# Antibody changes against a Streptomyces helix-turn-helix transcriptional regulator

Target regulator: MPSEVTSRVKQQRLRRGMTQQDLADKCAQAGVSVDESQISRIERGIFMPRPRLRAVLAELLELDIDDFEQIRQPDIEMSGSAA

Starting antibody Fv, with heavy (HC) and light (LC) chains each numbered sequentially: VH: DVQLQESGPSLVKPSQTLSLTCSVTGDSVTSSHRSWIRKFPGNRLEYMGYVRDDGRARYNPSLKSRISITRDTSKNQYYLDLNSVTTEDTATYYCANNPLDYWGQGTLVTVSA VL: DIVLTQSPATLSVTPGNSVSLSCRASQSIGMLLHWYQQKSHESPRLLIKFANVLESGIPSRFSGSGSGTDFTLSINSVETEDFGMYFCQQAKTQLKTFGGGTKLEIK

A model of the two together, with the target as the first chain:
């Protein structure tokens, strides 16, 4: 079953008015080849994107690595504060 | 359209805490990562850090012991607190979206006695 | 840490001529590089994303190229409004870094 975090990829894509193909095209423009099927699998939590694709998706969709791996906690040093 | 506006003091004394507010309009503060950047005299830009939609923040290691970035979703604002400032913290401070496509106008903060 | 080195530090040009500004990364960043312009008394303005994607509203005389460690911002037929500072910024890591900038000034 997809996790809450993997739905954030879909949520952020939809917030920007992009289809899965639009996102794939933007990833290709950023130098990482990916297709709609791979985007769909990422959004459903079936496939963990590799580091280069993660970096591109994080930049395009304003996410970070924690958004792809729900169970992984940020390092304590990285979690400075929260409101 | 997203708009960002910095506010806060223009003069802070050494050893005090610099506190700035970024007001966000045209978007929810939780819709993306919200950044602080500063520009020193001499045109050097430094990325200070950001706050996530879940309230966790990440900081430039050079500032880690002194910096706090937080947000208030009910006010649609986010904040910078920089502790124990020195004259070397004199800079223009910007709030910005990530991937830094929208920037505030910037606010000059001078640290002096 | 990813260090971005911009060169030259200052570039003097007569309006109408073309220029190229260099940004070199200390390690490969793929195409995760953005370019910004900052004119006097203004905030930085995003020009180019992902090395070569022109931001909406930016004149087509601006273009970007490169990947990996070597990147170039080109301005074809410089206009008087183009003078100012130009910064590159890496987006490979979540904690971004900027180059030291190139000042574009009238010759």
């Amino acid at each position: 079953m997809p996790s809450e975090v993997t739905s954030r990829v879909k949520q952020q894509r939809l917030r920007r008015g992009m289809t899965q193909q639009d996102l794939a095209d933007k990833c290709a423009q950023a130098g990482v080849s990916v297709d709609e099927s791979q985007i769909s699998r990422i959004e459903r939590g079936i496939f963990m994107p590799r580091p280069r694709l993660r970096a591109v998706l994080a930049e395009l969709l304003e996410l970070d690595i924690d958004d792809f791996e729900q169970i992984r906690q940020p390092d304590i040093e990285m979690s400075g504060s929260a409101a | 359209d997203v708009q960002l506006q910095e506010s806060g003091p223009s003069l802070v004394k050494p050893s005090q805490t610099l506190s700035l507010t970024c007001s966000v309009t045209g978007d929810s503060v939780t819709s993306s990562h919200r950044s602080w950047i500063r520009k020193f005299p001499g045109n050097r830009l430094e990325y200070m850090g950001y706050v996530r939609d879940d309230g966790r923040a990440r900081y430039n290691p050079s500032l880690k012991s002194r910096i706090s970035i937080t947000r208030d979703t009910s006010k649609n604002q986010y904040y910078l607190d920089l502790n124990s400032v020195t004259t070397e913290d004199t800079a223009t401070y910007y709030c910005a979206n990530n991937p830094l496509d929208y920037w505030g106008q910037g606010t000059l903060v001078t640290v002096s006695a | 840490d990813i260090v971005l080195t911009q060169s030259p530090a200052t570039l003097s040009v007569t309006p109408g001529n073309s220029v190229s500004l260099s940004c070199r990364a200390s390690q490969s960043i793929g195409m995760l590089l953005h370019w910004y312009q900052q004119k006097s008394h203004e905030s930085p303005r995003l020009l180019i994303k992902f090395a070569n994607v022109l931001e909406s509203g930016i004149p087509s005389r601006f273009s970007g190229s490169g990947s990996g460690t070597d990147f170039t911002l080109s301005i074809n037929s410089v206009e008087t409004e183009d003078f100012g500072m130009y910064f590159c910024q890496q987006a490979k890591t979540q904690l971004k870094t900027f180059g030291g900038g190139t000042k574009l000034e009238i010759k």

All structures and binding effects here were computed, and none was tested experimentally.

## Mutant 1

HC D53→S + LC G30→F ranked about level with the starting design, which was retained. In CDR-H2, serine gave up the salt bridge to target R8, while the CDR-L1 phenylalanine settled against target R52. The loss and gain may have offset each other.

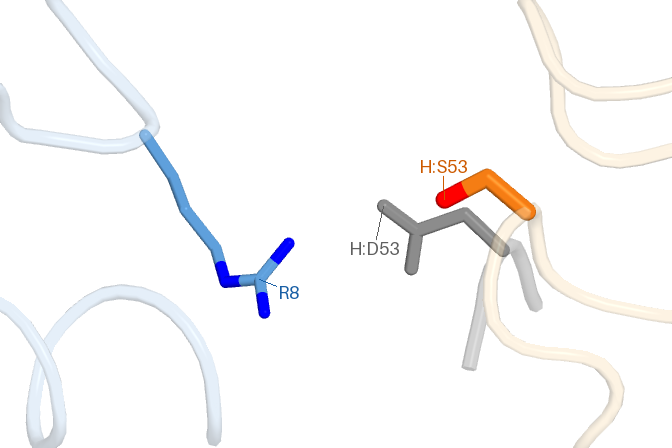
HC D53→S near target R8, with the old side chain gray, the new one orange and target residues blue. The close-ups each come from a single predicted structure, whose polar contacts are dashed; only those that persist from model to model count as bonds in the text.

## Mutant 2

HC S32→R + H33→Y + P99→K was expected to be a stronger binder and became the best design so far. In CDR-H1, HC Y33 traded histidine's packing on target L63 and D64 for hydrogen bonds to R8 and the E62 backbone. HC R32 lost serine's hydrogen bond but still lay against target E62, as did HC K99 in CDR-H3. The binder shifted, letting LC Q94 bond to the target I65 backbone. Added positive charge plausibly suited this acidic patch, although HC R32 also approached target R16. No single change could be credited.

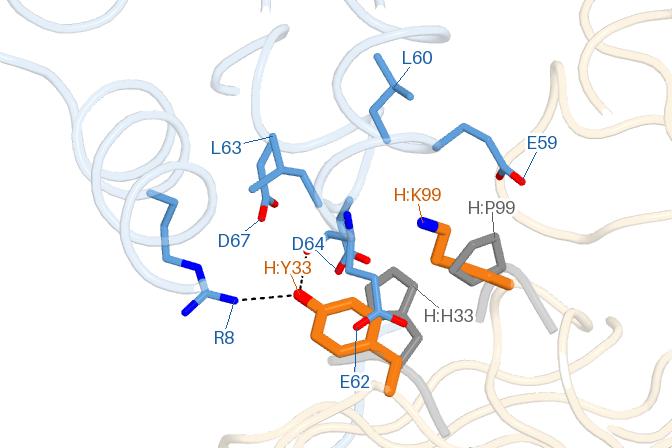
HC H33→Y + P99→K with target R8, E59, E62 and D64.

## Mutant 3

The calculation disfavored HC R58→D + K99→M. In CDR-H2, aspartate replaced a salt bridge to target D66 with a probably repulsive pairing of two acids. Methionine preserved the packing on target E62, but the antibody moved and LC K96 lost its salt bridge to target E59.

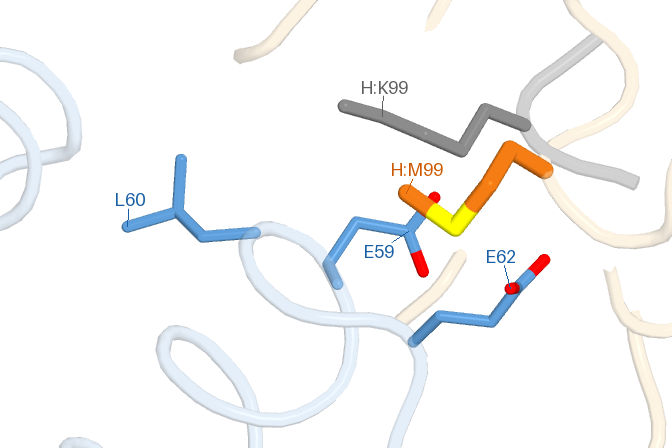
HC K99→M with target E59, L60 and E62.

## Mutant 4

HC Y33→Q + A57→S + LC L32→R ranked far lower. Glutamine kept the backbone bonds with target E62 but lost the bond to R8, and HC S57 dropped a backbone bond to target E77. In CDR-L1, leucine had covered target A55 and V56, whereas arginine reached only A55. A charged side chain likely suited this nonpolar helix surface poorly.

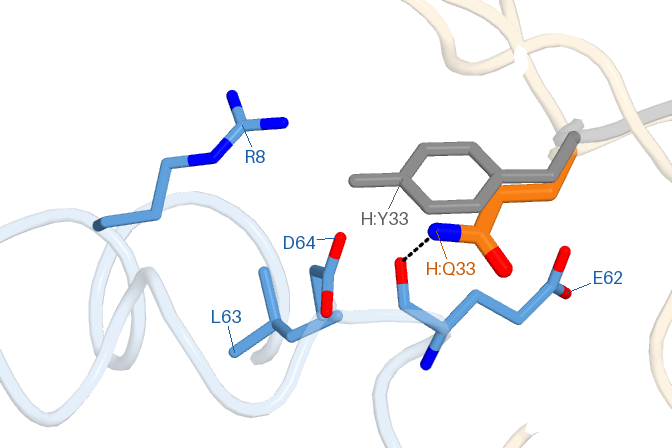
HC Y33→Q with target R8, E62, L63 and D64.

## Mutant 5

A much weaker binder was expected from HC R32→K + LC Q94→Y. Lysine still rested on target E62. In CDR-L3, however, glutamine's hydrogen bonds to target D64 and the I65 backbone vanished, and tyrosine merely grazed D66. The ring may have been too bulky, since the binder shifted and HC R52 lost its salt bridge to target D64.

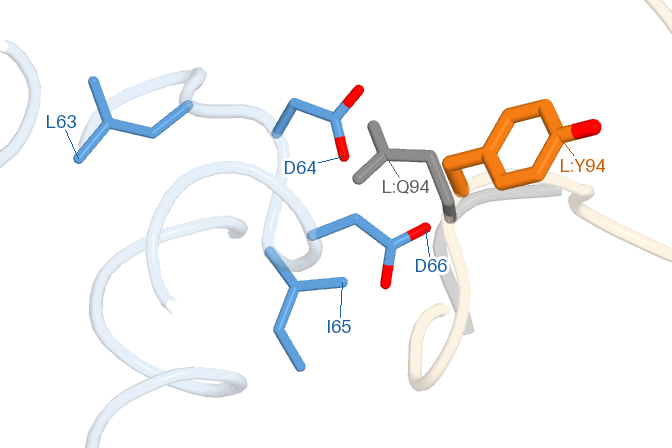
LC Q94→Y with target L63, D64, I65 and D66.

## Mutant 6

HC Y59→H + LC F50→T + T93→V was disfavored by the calculation. The CDR-L2 phenylalanine had spanned target A30, E59 and L60, a surface that small threonine left mostly uncovered. The LC K96 salt bridge to target E59 also broke. HC H59 and LC V93 gained contacts with the target's tail, at M78 and S81–A82, apparently without compensating.

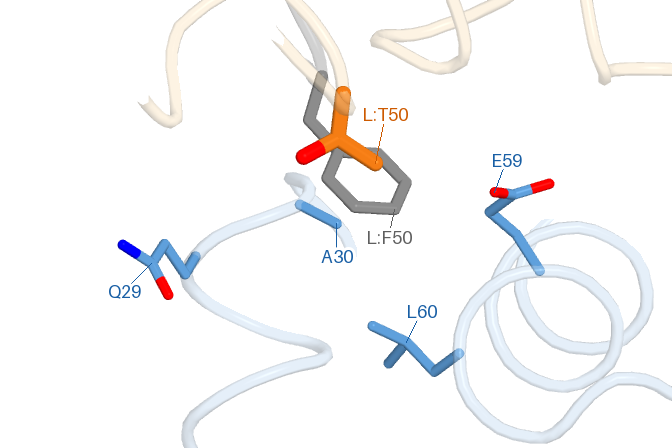
LC F50→T with target A30, E59 and L60.

## Mutant 7

With HC Y50→L + R56→Y, the ranking hardly moved, and the best design so far stayed. These CDR-H2 changes removed a hydrogen bond to target D64 and packing on target M78, respectively. As the binder resettled, HC R58 gained a salt bridge to target D67 and HC Y33 added packing, perhaps making up the difference.

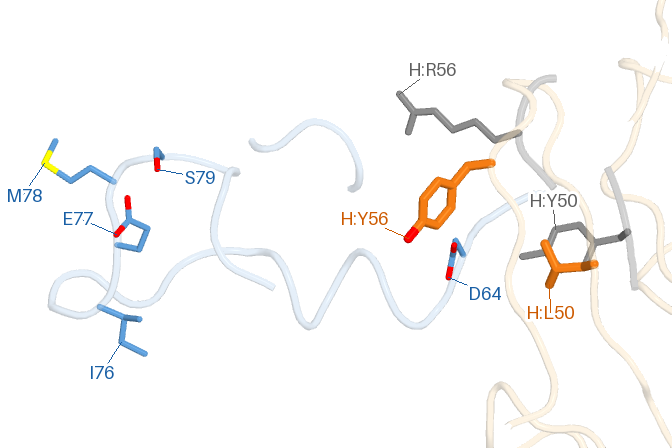
HC Y50→L + R56→Y with target D64 and M78.

## Mutant 8

HC Y59→K + LC H34→K + Q94→K ranked lower. LC K34 turned a hydrogen bond to target E59 into a salt bridge, but LC K96 lost its own bridge to that residue. LC K94 paired with target D66, abandoning the bonds to D64 and I65, and HC K59 made no lasting contact. New charge pairs thus seemed poor substitutes for the existing network.

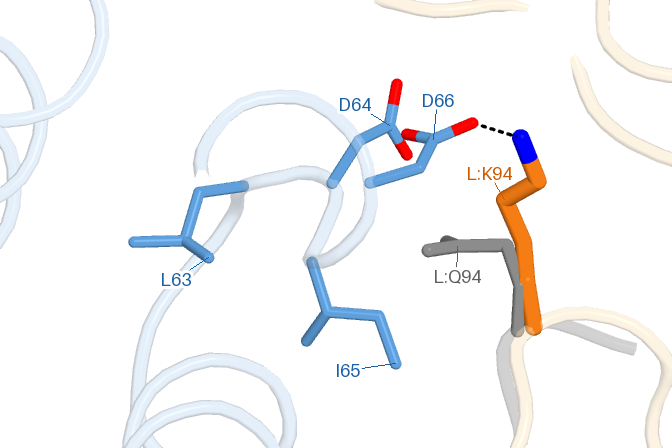
LC Q94→K with target D64, I65 and D66.

## Mutant 9

The calculation favored HC Y59→S + LC Q94→N, making it the best design so far. Asparagine, one carbon shorter than glutamine, exchanged the hydrogen bond to target D64 for one to the L63 backbone, kept the I65 bond, and packed against D64 and I65. Its compact amide appeared well matched to this backbone. HC Y33 also bonded to target D64, and HC T30 to target R15. HC S59 had no stable contact, though an indirect contribution remained possible.

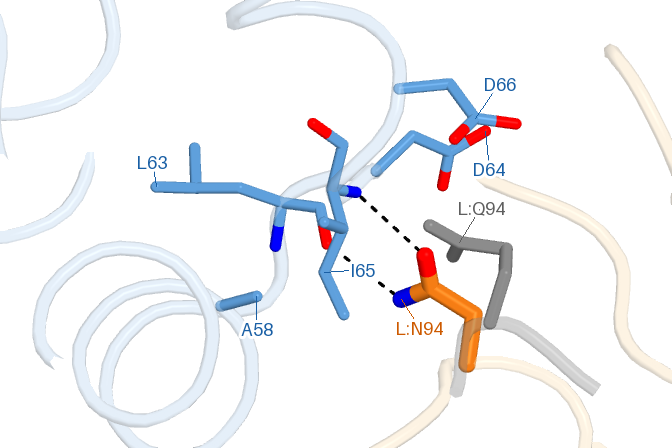
LC Q94→N with target L63, D64 and I65.

## Mutant 10

HC R52→N + G55→F was expected to bind more weakly. Arginine in CDR-H2 had formed salt bridges with target D64 and D67, while neutral asparagine offered only a hydrogen bond to D64. Phenylalanine's new contact with target S81 and a bridge from HC R56 to target D67 apparently fell short of replacing them.

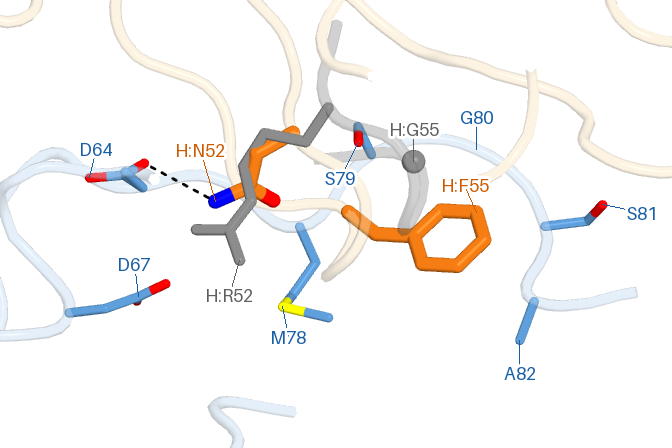
HC R52→N + G55→F with target D64, D67 and S81.

## Mutant 11

HC A57→W + LC M31→F was strongly disfavored. Flexible methionine in CDR-L1 had lain across target A30 and G31, but the rigid ring touched only G31. Tryptophan found no steady partner, and HC Y33 lost its bond to target D64. These modest differences did not fully explain so large a drop.

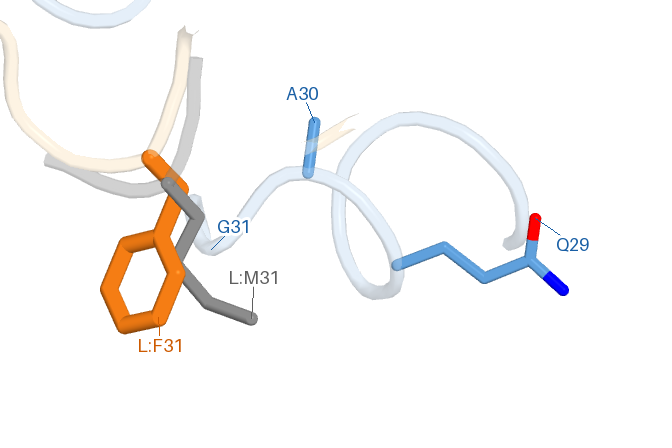
LC M31→F with target Q29, A30 and G31.

## Mutant 12

HC R32→S + LC L95→Y ranked below the best design so far. Serine regained its hydrogen bond to target E62, which arginine had only brushed, and tyrosine skimmed target D66. Meanwhile, the bonds from HC T30 to target R15 and HC Y33 to target D64 disappeared, suggesting a cost to neighboring CDR-H1 contacts.

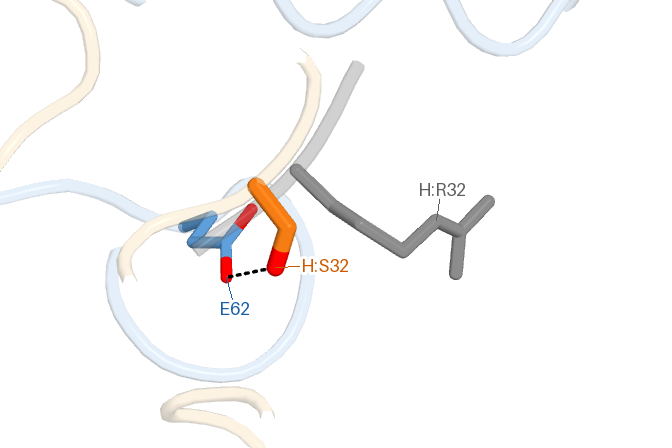
HC R32→S with target E62.

## Mutant 13

LC L32→I + H34→F was expected to be a far weaker binder. Isoleucine kept target A55 and V56 covered but lost contact with E59. Phenylalanine pressed against target E59 without histidine's hydrogen bond, probably an unfavorable setting for a carboxylate. The binder also shifted, and LC N94 lost its bond to the target L63 backbone.

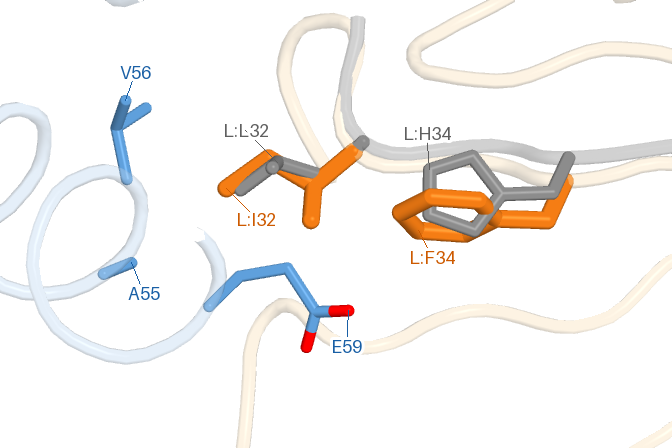
LC L32→I + H34→F with target A55, V56 and E59.

## Mutant 14

The calculation disfavored HC R32→S + LC N52→S + T93→G. Neither LC position had much target contact before or after. As in mutant 12, HC S32 bonded to target E62 while HC T30 and Y33 lost their bonds to target R15 and D64. The repetition hinted that arginine supported the loop indirectly, though the change was never made alone.

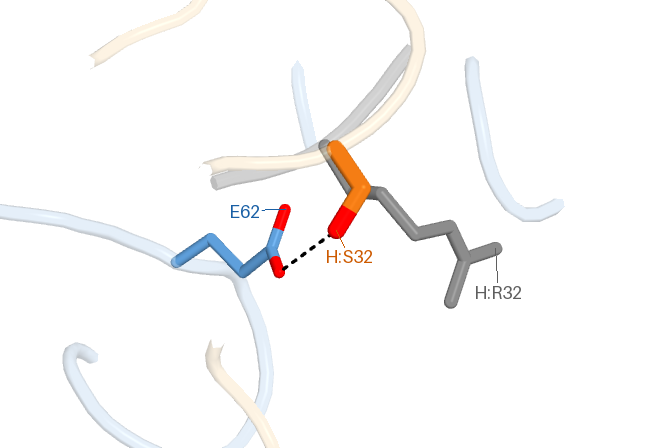
HC R32→S beside target E62.

## Mutant 15

HC Y50→H + N98→K + LC N94→Y ranked much lower. Histidine kept tyrosine's hydrogen bond to target D64, though not its packing, and lysine gained a bond to the target L63 backbone. LC Y94 lost both of asparagine's bonds to the target backbone as the antibody moved, again suggesting that a ring fitted poorly here.

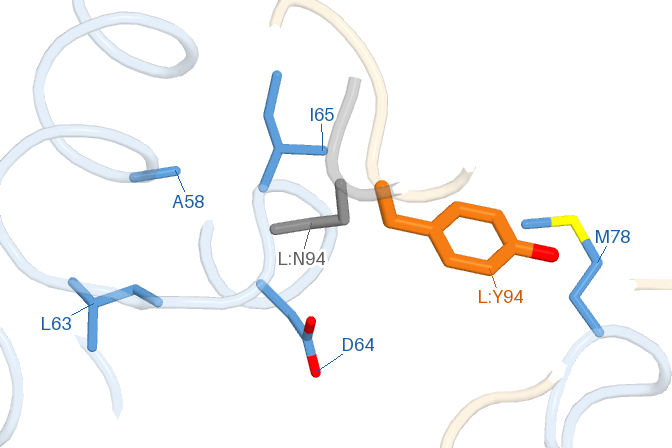
LC N94→Y with target L63, D64 and I65.

## Mutant 16

Weaker binding was expected for HC D53→K + A57→W + LC V53→S. Aspartate had bridged target R8 and R15. Lysine reached target Q12 and E62 but sat near R15 and R16, so repulsion may have made it costlier than the serine of mutant 1. LC S53 lost most of valine's packing on target Q29, while tryptophan touched target S79.

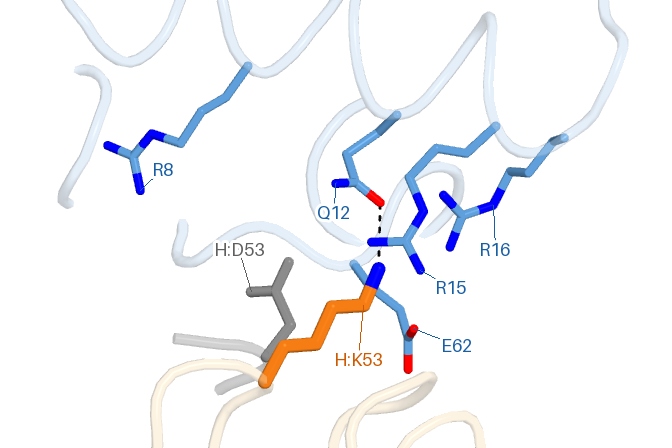
HC D53→K with target R8, Q12, R15, R16 and E62.

## Mutant 17

HC V51→P + LC L32→F + N94→E was heavily disfavored. No reliable binding arrangement emerged, so the contacts could not explain why. Proline might have distorted CDR-H2, phenylalanine might have crowded target A55 and V56, and glutamate would have brought negative charge near target D64.

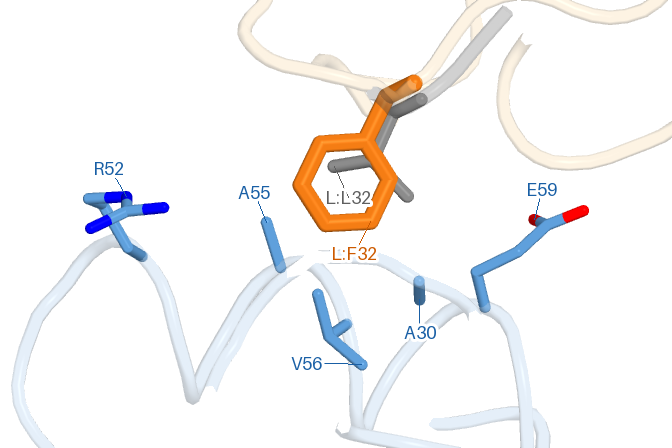
LC L32→F laid onto the earlier design's pose, with target A55, V56 and E59.

## Mutant 18

HC R56→K + LC F50→Y ranked about the same and was not carried forward. Neither residue at HC 56 held a steady contact. Tyrosine covered target A30, E59 and L60 just as phenylalanine had, suggesting that either ring served, although LC M31 slipped off target A30.

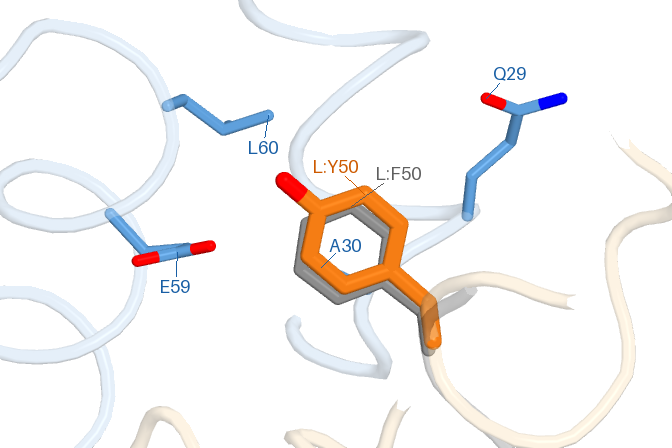
LC F50→Y with target A30, E59 and L60.

## The final design and what the predictions favor

Mutant 9 was the best overall, ranking far above the start with a confidently predicted interface. It carried HC S32→R + H33→Y + Y59→S + P99→K + LC Q94→N.

Final sequence: VH: DVQLQESGPSLVKPSQTLSLTCSVTGDSVTSRYRSWIRKFPGNRLEYMGYVRDDGRARSNPSLKSRISITRDTSKNQYYLDLNSVTTEDTATYYCANNKLDYWGQGTLVTVSA VL: DIVLTQSPATLSVTPGNSVSLSCRASQSIGMLLHWYQQKSHESPRLLIKFANVLESGIPSRFSGSGSGTDFTLSINSVETEDFGMYFCQQAKTNLKTFGGGTKLEIK

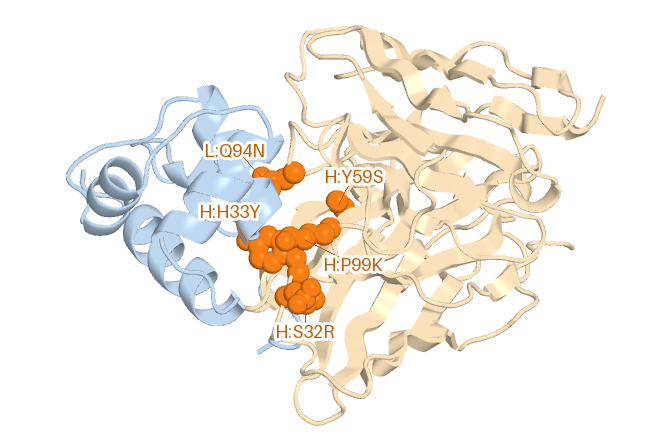
The final complex, with the target pale blue, the binder pale orange and side chains differing from the start as orange spheres.

Because changes always came in groups, single-position preferences remained inferences. At the target's E62–I65 loop, the predictions favored hydrogen bonding from HC Y33 and a small amide at LC 94, with arginine nearby at HC 32. They favored arginines at HC 52 and 58 facing target D64, D66 and D67, and the polar pair LC H34 and K96 at target E59. HC D53 complemented target R8 and R15, although serine was tolerated in one pairing.

On the target's less polar surfaces, the preferred side chains were methionine at LC 31 over A30 and G31, leucine at LC 32 over A55 and V56, and an aromatic ring at LC 50 over A30 and L60. The predictions argued against an acid at HC 58, a base at HC 53, bulk or charge at LC 94, phenylalanine at LC 34, and trading these core contacts for new ones on the target's tail.